Side-chain changes in a minibinder against a methyltransferase type 11 domain-containing protein

A phenylalanine set between two prolines in a loop marked one end of the binding site on the target, a methyltransferase type 11 domain-containing protein. The site continued across neighboring strands to a helical stretch bearing leucine and arginine. All structures and effects on binding were computational predictions, with nothing measured in the laboratory.

Target sequence: MAERRATVGFSYHKYEYFYTEHFGFDRRFYAGKKVLDIGCGPQGSLEWADGAALRVGLDPLALAYRRLGTRDHRMDYVTAGSEHIPFPDGAFDIVCAFNALDHVDDLERTISEIVRVVAPGGWFLLLTELNHAPTICEPVTFSWEIVRRFEPQLRLVDERHYEKTEDGMYPSIRAGVPYDHADHRQRYGILSAKFQKP

Starting binder, 81 residues: GERRRRRRVEFKFEVDGNEREGRVEFSLRREDDVASLDADAVVRDGDDVHEQAFSILVDDDVDDDDVNAAFLINFVKKVWS

Structure prediction before any mutation:
Amino acid sequence: MAERRATVGFSYHKYEYFYTEHFGFDRRFYAGKKVLDIGCGPQGSLEWADGAALRVGLDPLALAYRRLGTRDHRMDYVTAGSEHIPFPDGAFDIVCAFNALDHVDDLERTISEIVRVVAPGGWFLLLTELNHAPTICEPVTFSWEIVRRFEPQLRLVDERHYEKTEDGMYPSIRAGVPYDHADHRQRYGILSAKFQKP
Amino acid sequence: GERRRRRRVEFKFEVDGNEREGRVEFSLRREDDVASLDADAVVRDGDDVHEQAFSILVDDDVDDDDVNAAFLINFVKKVWS
């Protein structure tokens, strides 16, 4: 009773939807899993996943985040950038990068590291804002086509495109308005992609 | 100082009936009022040797090398299982 009340009474459940229901999973899917959250931020992104075997948040700013309240979190924080993920090949059953790939120093190396650390049969979950359509100067750097950069090593299972209708990625995903690719105005969009490693 | 910060622990564990050998060298690093363990882990799986260096945050009130060693051993076992 008290443990259940404490878990429910602290606002960590707001992140759970994006790791679970949004991708067609639930909390039980995470039970016993090794989970890596790239660019996890200071807010306890995996605190809801108390049944997981391992919950690691990877963030180069993790040490600085400690003053923002991460001391009370049960997930593990590892201070590193995603260009050199300090874990062995296939270490994680579920790897997430939510609003994280636009902050990396070397996207190609980060993609290679993500592919490397996902376990066989494991999953990579991607949520990211895209600032605008590719330009002649930046044709493939950070566009809807980023999903191709993970193939064929990861198999794309589901891909959705949303309009950014709200102030922020997460409320825009909740709003659920499909991106209108026929409307050529330059504007933000949101990519949601689920991959599985064969 | 700096030299007394490095501790070494060795351990064994099994994955699917196969014994693995682990070694972790670590030190506690404090910056202001926050703390982390800087760790170098080596895991031997038969002829394969895996080496990783990482920094993992810990509670800044924990000042017990045995507690920190047990934490790292468990973490490494989970990672390499």

In the starting model, the binder's fourth strand paired with a target strand through backbone hydrogen bonds, joining binder Ser55 to target Thr79 and binder Leu57 to target Tyr77. The binder's helix lay against target Leu54, Val56 and the loop phenylalanine, Phe87. Each candidate was made from the running best, initially this design, and compared with it.

Changing binder Gln52 to Val and Phe71 to Leu was predicted to destabilize the complex greatly. Gln52, in the fourth strand, had rested against target Pro86 and Phe87 and hydrogen-bonded to the Phe87 backbone, whereas helix residue Phe71 had only grazed target Asp76. The candidate could not be placed reliably on the target, and neither change could be singled out.

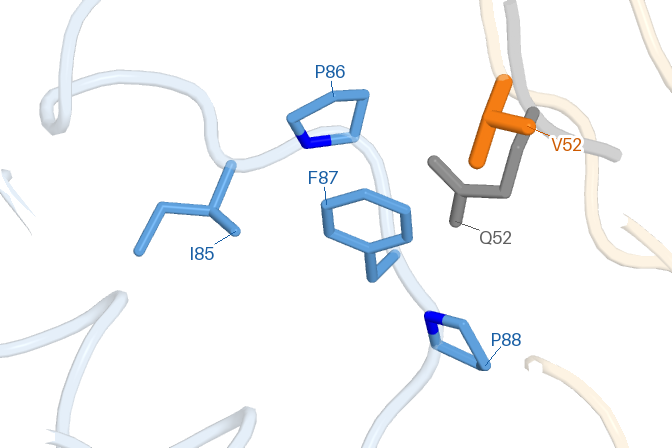
Binder Gln52 to Val, with the old side chain in gray, the new one in orange and target Ile85, Pro86, Phe87 and Pro88 in blue. Throughout, dashed lines are the polar contacts of just the one model drawn; the text goes by what most predictions agree on, which may be fewer bonds.

Binder Phe75 to Leu, made alone, brought a large predicted destabilization. From the helix, the ring had covered target Leu54, Val56, Asp76 and Phe87. No dependable arrangement emerged with leucine, suggesting that a smaller, nonaromatic side chain could not fill this mostly hydrophobic patch.

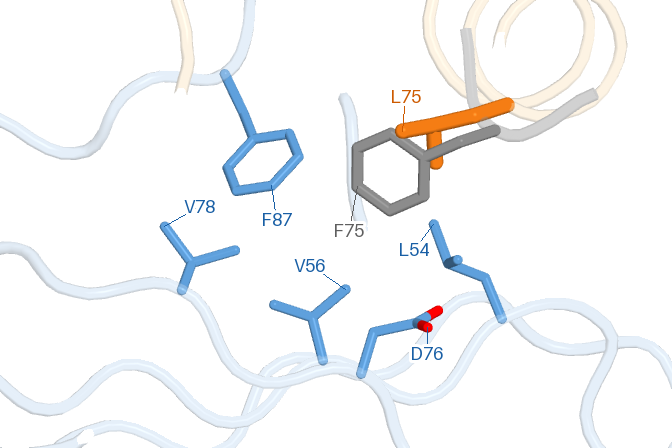
Binder Phe75 to Leu beside target Leu54, Val56, Asp76, Val78 and Phe87.

A candidate combining Glu31 to Ala with Phe54 to Asp was predicted to destabilize the complex severely. These binder strand residues had lain against target Leu63 and Pro86, respectively. Losing an aromatic ring against proline was a plausible cost, but the changes were not separated and the new binding geometry was uncertain.

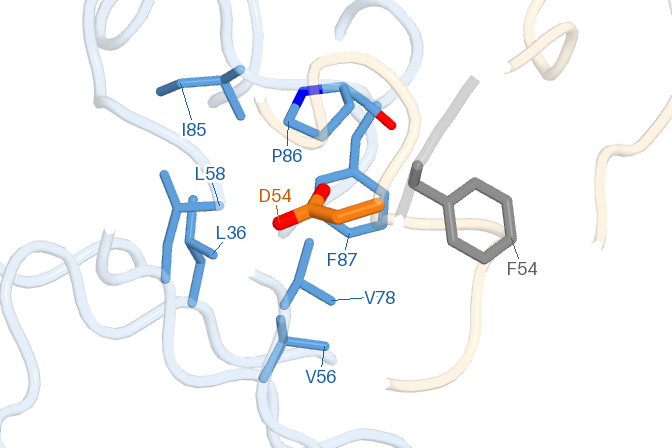
Binder Phe54 to Asp, overlaid on the earlier design's pose, near target Val78, Ile85, Pro86 and Phe87.

Together, binder Phe13 to Tyr and Ala53 to Pro were predicted to stabilize the complex, and both entered the running best. Before and after, position 13 in the first strand had no consistent target contact, and position 53 in the fourth only brushed target Pro86. Elsewhere, binder Asp59 gained a salt bridge to target Arg66, and binder Ser81 a hydrogen bond to target Lys34. Binder Asp33 lost its salt bridge to target Arg67 and its backbone hydrogen bond to Arg71, while binder Gln52 lost its bond to the target backbone. Any benefit therefore seemed indirect.

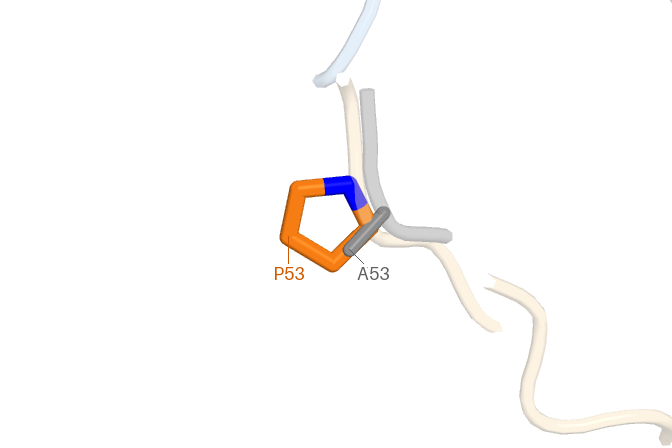
Binder Ala53 to Pro, with no target residue near enough to be drawn.

Strong destabilization was predicted for binder Asp33 to Tyr with Phe75 to Trp. Loop residue Asp33 had been only marginally in touch with target Arg71, while Phe75 had occupied the hydrophobic patch. The candidate had no trustworthy placement. Taken with the leucine result, this suggested a patch sized for phenylalanine, although the tyrosine may have contributed.

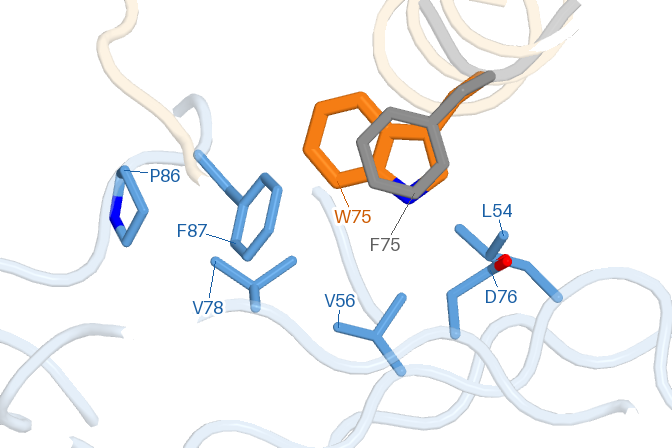
Binder Phe75 to Trp, overlaid on the earlier design's pose, among target Leu54, Val56, Asp76 and Phe87.

Binder Pro53 to Asp and Leu57 to Glu were jointly predicted to destabilize the complex by a wide margin. Pro53 had scarcely met the target, but Leu57 had nestled among target Ala62, Leu63, Arg66 and Tyr77. A carboxylate would probably be costly to bury there, even near arginine, though the model was too uncertain to show this.

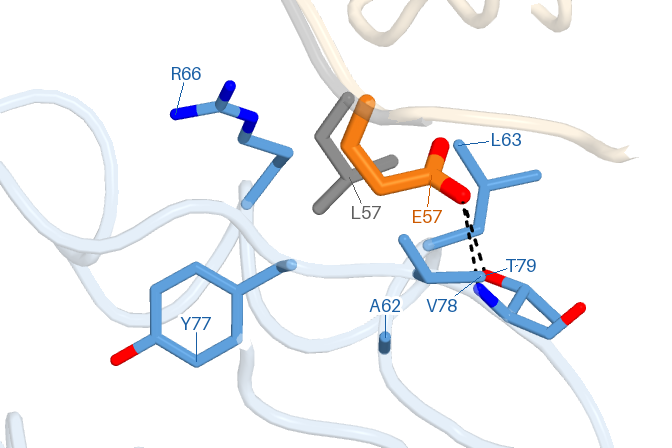
Binder Leu57 to Glu among target Ala62, Leu63, Arg66 and Tyr77.

The single change of binder Arg29 to Lys was predicted to destabilize the complex. In the second strand, arginine had just reached target Leu63, whereas lysine made no lasting contact. Binder Asp33 regained its backbone hydrogen bond to target Arg71, so the contacts did not clearly explain the decline.

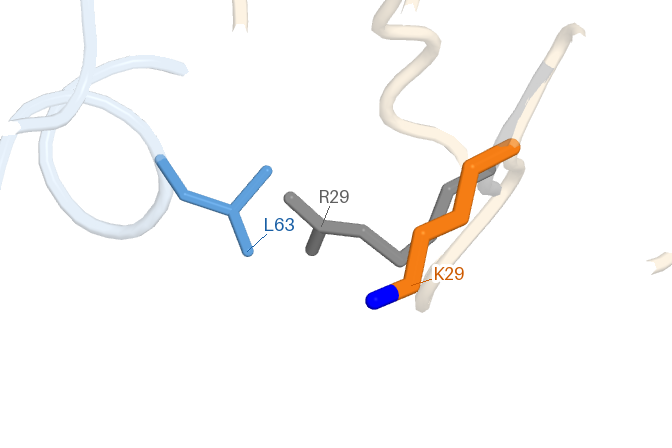
Binder Arg29 to Lys near target Leu63.

With binder Pro53 to Ala and Ile56 to Val, the predicted destabilization was large. Position 53 still skimmed target Pro86. Ile56, in the pairing strand, had touched target Asp76 and Val78, but the shorter valine reached only Val78, and binder Asp59 lost its bridge to target Arg66. Reduced packing, removal of the proline or both could have been responsible.

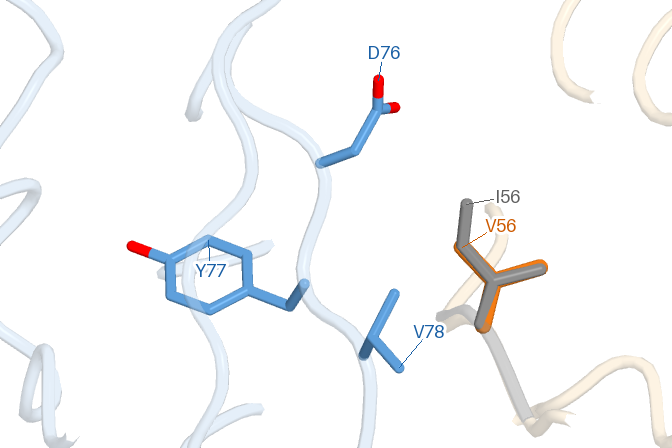
Binder Ile56 to Val opposite target Asp76, Tyr77 and Val78.

Changing binder Lys78 to Arg destabilized the predicted complex. This helix position traded packing against target Leu54 for a hydrogen bond to the backbone of target Ala53, and the binder's Asp59 salt bridge disappeared. The new bond apparently did not make up for these losses.

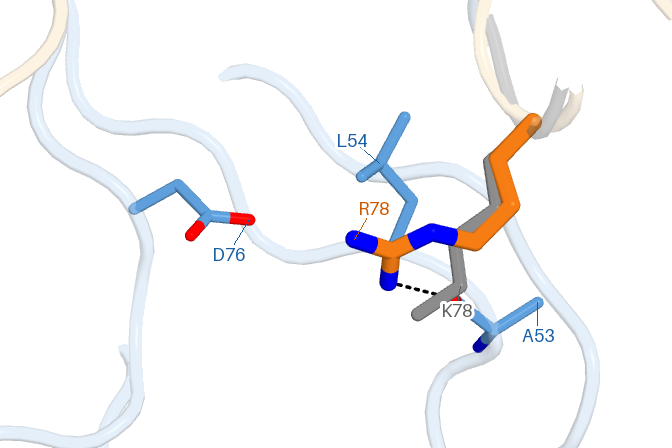
Binder Lys78 to Arg beside target Ala53, Leu54 and Asp76.

Binder Pro53 to Gln with Ser55 to Ala was predicted to destabilize the complex. Gln53 stayed at the fringe of target Pro86, and Ala55 kept the backbone pairing with target Thr79, which needs no side-chain hydroxyl. The binder's Asp59 salt bridge was again lost, an effect that could not be assigned to either change.

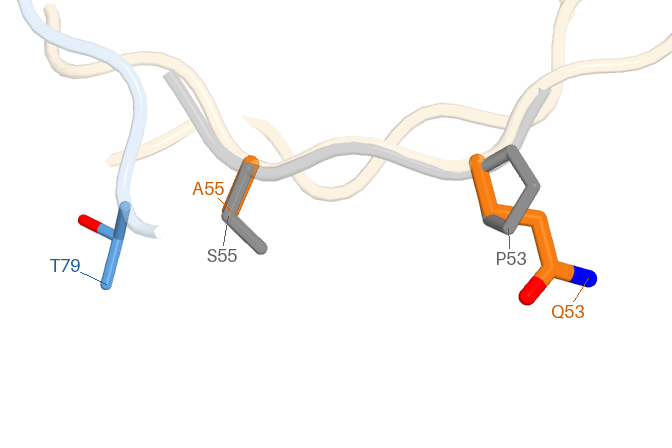
Binder Ser55 to Ala and Pro53 to Gln, with target Thr79.

For binder Val34 to Ser, the prediction was a destabilized complex. Like valine, serine at this third-strand position lay against target Leu63 and Arg66, and it added a hydrogen bond to the Leu63 backbone. Binder Gln52, however, lost its packing against target Phe87. A small polar group probably covered the target leucine less well than valine had.

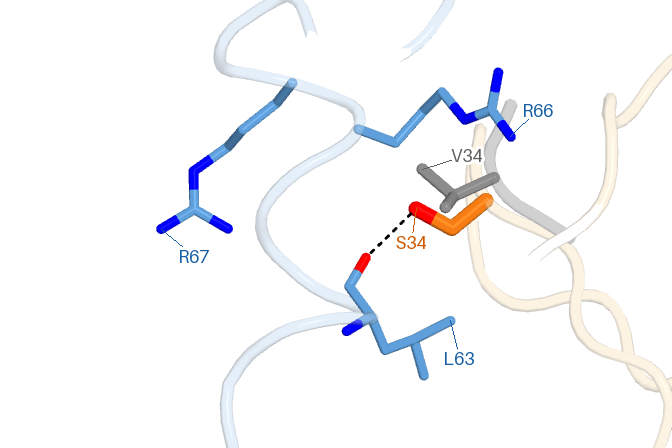
Binder Val34 to Ser against target Leu63, Arg66 and Arg67.

Pairing binder Asp40 to Glu with Leu57 to Phe was predicted to destabilize the complex sharply. Position 40, in the third strand, had no regular target contact in either form. Phe57 kept leucine's neighbors and backbone pairing, and binder Asp33 regained its backbone bond to target Arg71. However, binder Ser55 came unpaired from target Thr79, and the Asp59 salt bridge was lost. The bulkier ring may have pried the strands apart.

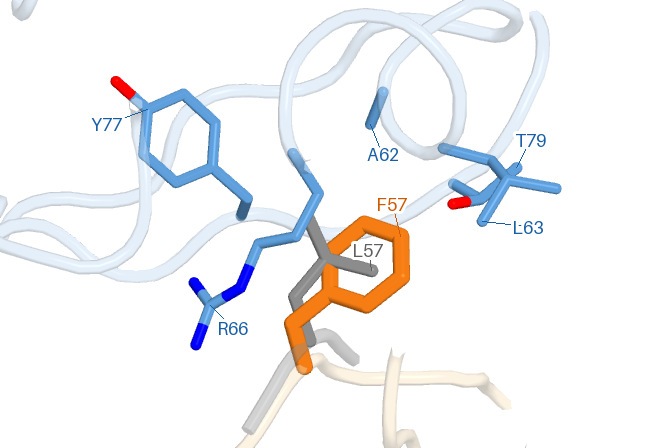
Binder Leu57 to Phe with target Ala62, Leu63, Arg66, Tyr77 and Thr79.

Binder His50 to Met and Trp80 to Phe together gave a large predicted destabilization. In the fourth strand, His50 had made no persistent contact, and methionine only glanced off target Pro88. Near the binder's C terminus, Phe80 still lay on Pro88, though with a smaller ring than tryptophan. Reduced coverage and loss of the binder's Asp59 salt bridge were possible causes.

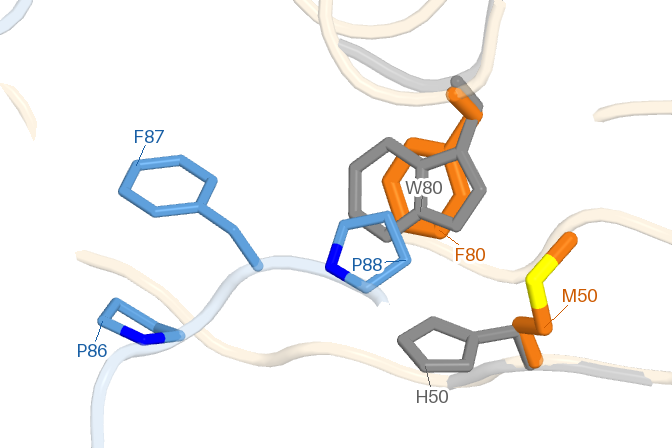
Binder Trp80 to Phe and His50 to Met around target Pro86, Phe87 and Pro88.

On its own, binder His50 to Asp was predicted to stabilize the complex, and this candidate became the running best. Unlike histidine, aspartate settled against target Pro88, and binder Asp33 recovered its backbone hydrogen bond to target Arg71. Asp50 formed no salt bridge with the target, so the gain may have reflected how its short side chain fitted beside the loop.

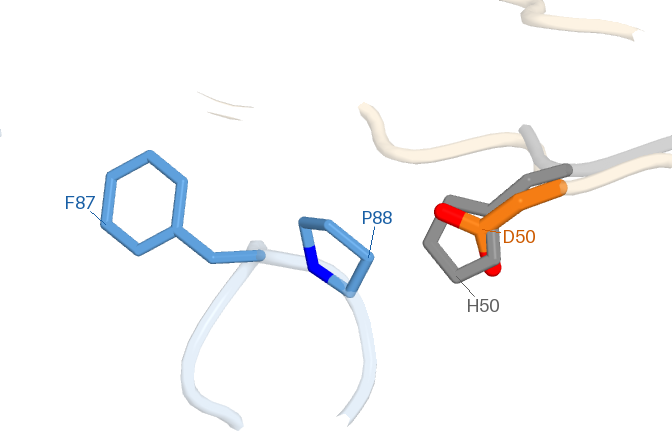
Binder His50 to Asp beside target Phe87 and Pro88.

Changing binder Gly1 to Val and Asp33 to Gly stabilized the predicted complex, and both were kept. Position 1 had no sustained target contact before or after. Gly33 gave up aspartate's salt bridge and backbone hydrogen bond to target Arg71, retaining only a faint touch. Meanwhile, binder Glu31 regained contact with target Leu63, and binder Lys78 added a hydrogen bond to the backbone of target Ala53. A more flexible loop may have let the binder seat better, but the role of glycine was not isolated.

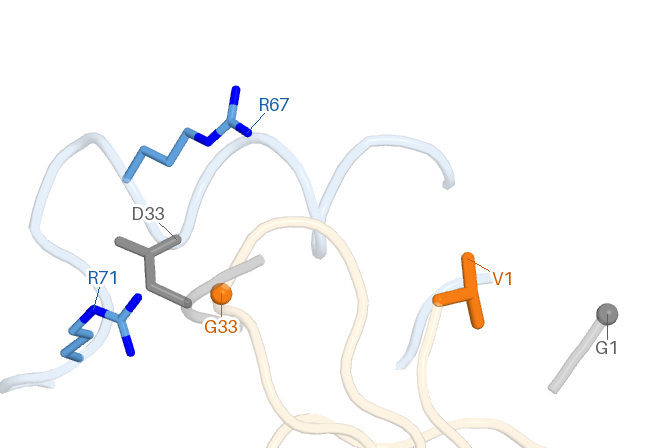
Binder Asp33 to Gly and Gly1 to Val, with target Arg67 and Arg71.

That candidate was the best overall, carrying Gly1 to Val, Phe13 to Tyr, Asp33 to Gly, His50 to Asp and Ala53 to Pro. Its interface was modelled with confidence, and the complex was predicted to be far more stable than at the start.

Final binder: VERRRRRRVEFKYEVDGNEREGRVEFSLRREDGVASLDADAVVRDGDDVDEQPFSILVDDDVDDDDVNAAFLINFVKKVWS

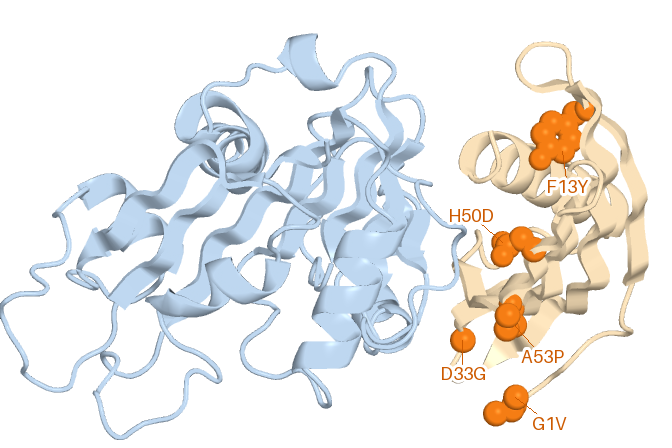
The whole final complex, with the target in pale blue, the binder in pale orange and side chains that differ from the start as orange spheres.

Against this target, the predictions favored a binder strand paired through positions 55 and 57 with target Thr79 and Tyr77, flanked by closely fitted nonpolar side chains. Single changes supported binder Phe75 on the patch around target Leu54 and Phe87, Val34 against target Leu63, Lys78 along target Leu54 and, for less obvious reasons, Arg29. Combined changes pointed less directly to keeping the binder's aliphatic Ile56 and Leu57, its aromatic Phe54 and Trp80 on the target prolines, and Gln52. At the rim, the predictions favored Asp50 beside target Pro88 and the pairs that included Pro53 and Gly33, while binder Asp60 retained a salt bridge to target Arg71. They argued against shrinking, enlarging or charging the central hydrophobic residues, and against trading nonpolar packing for an extra hydrogen bond.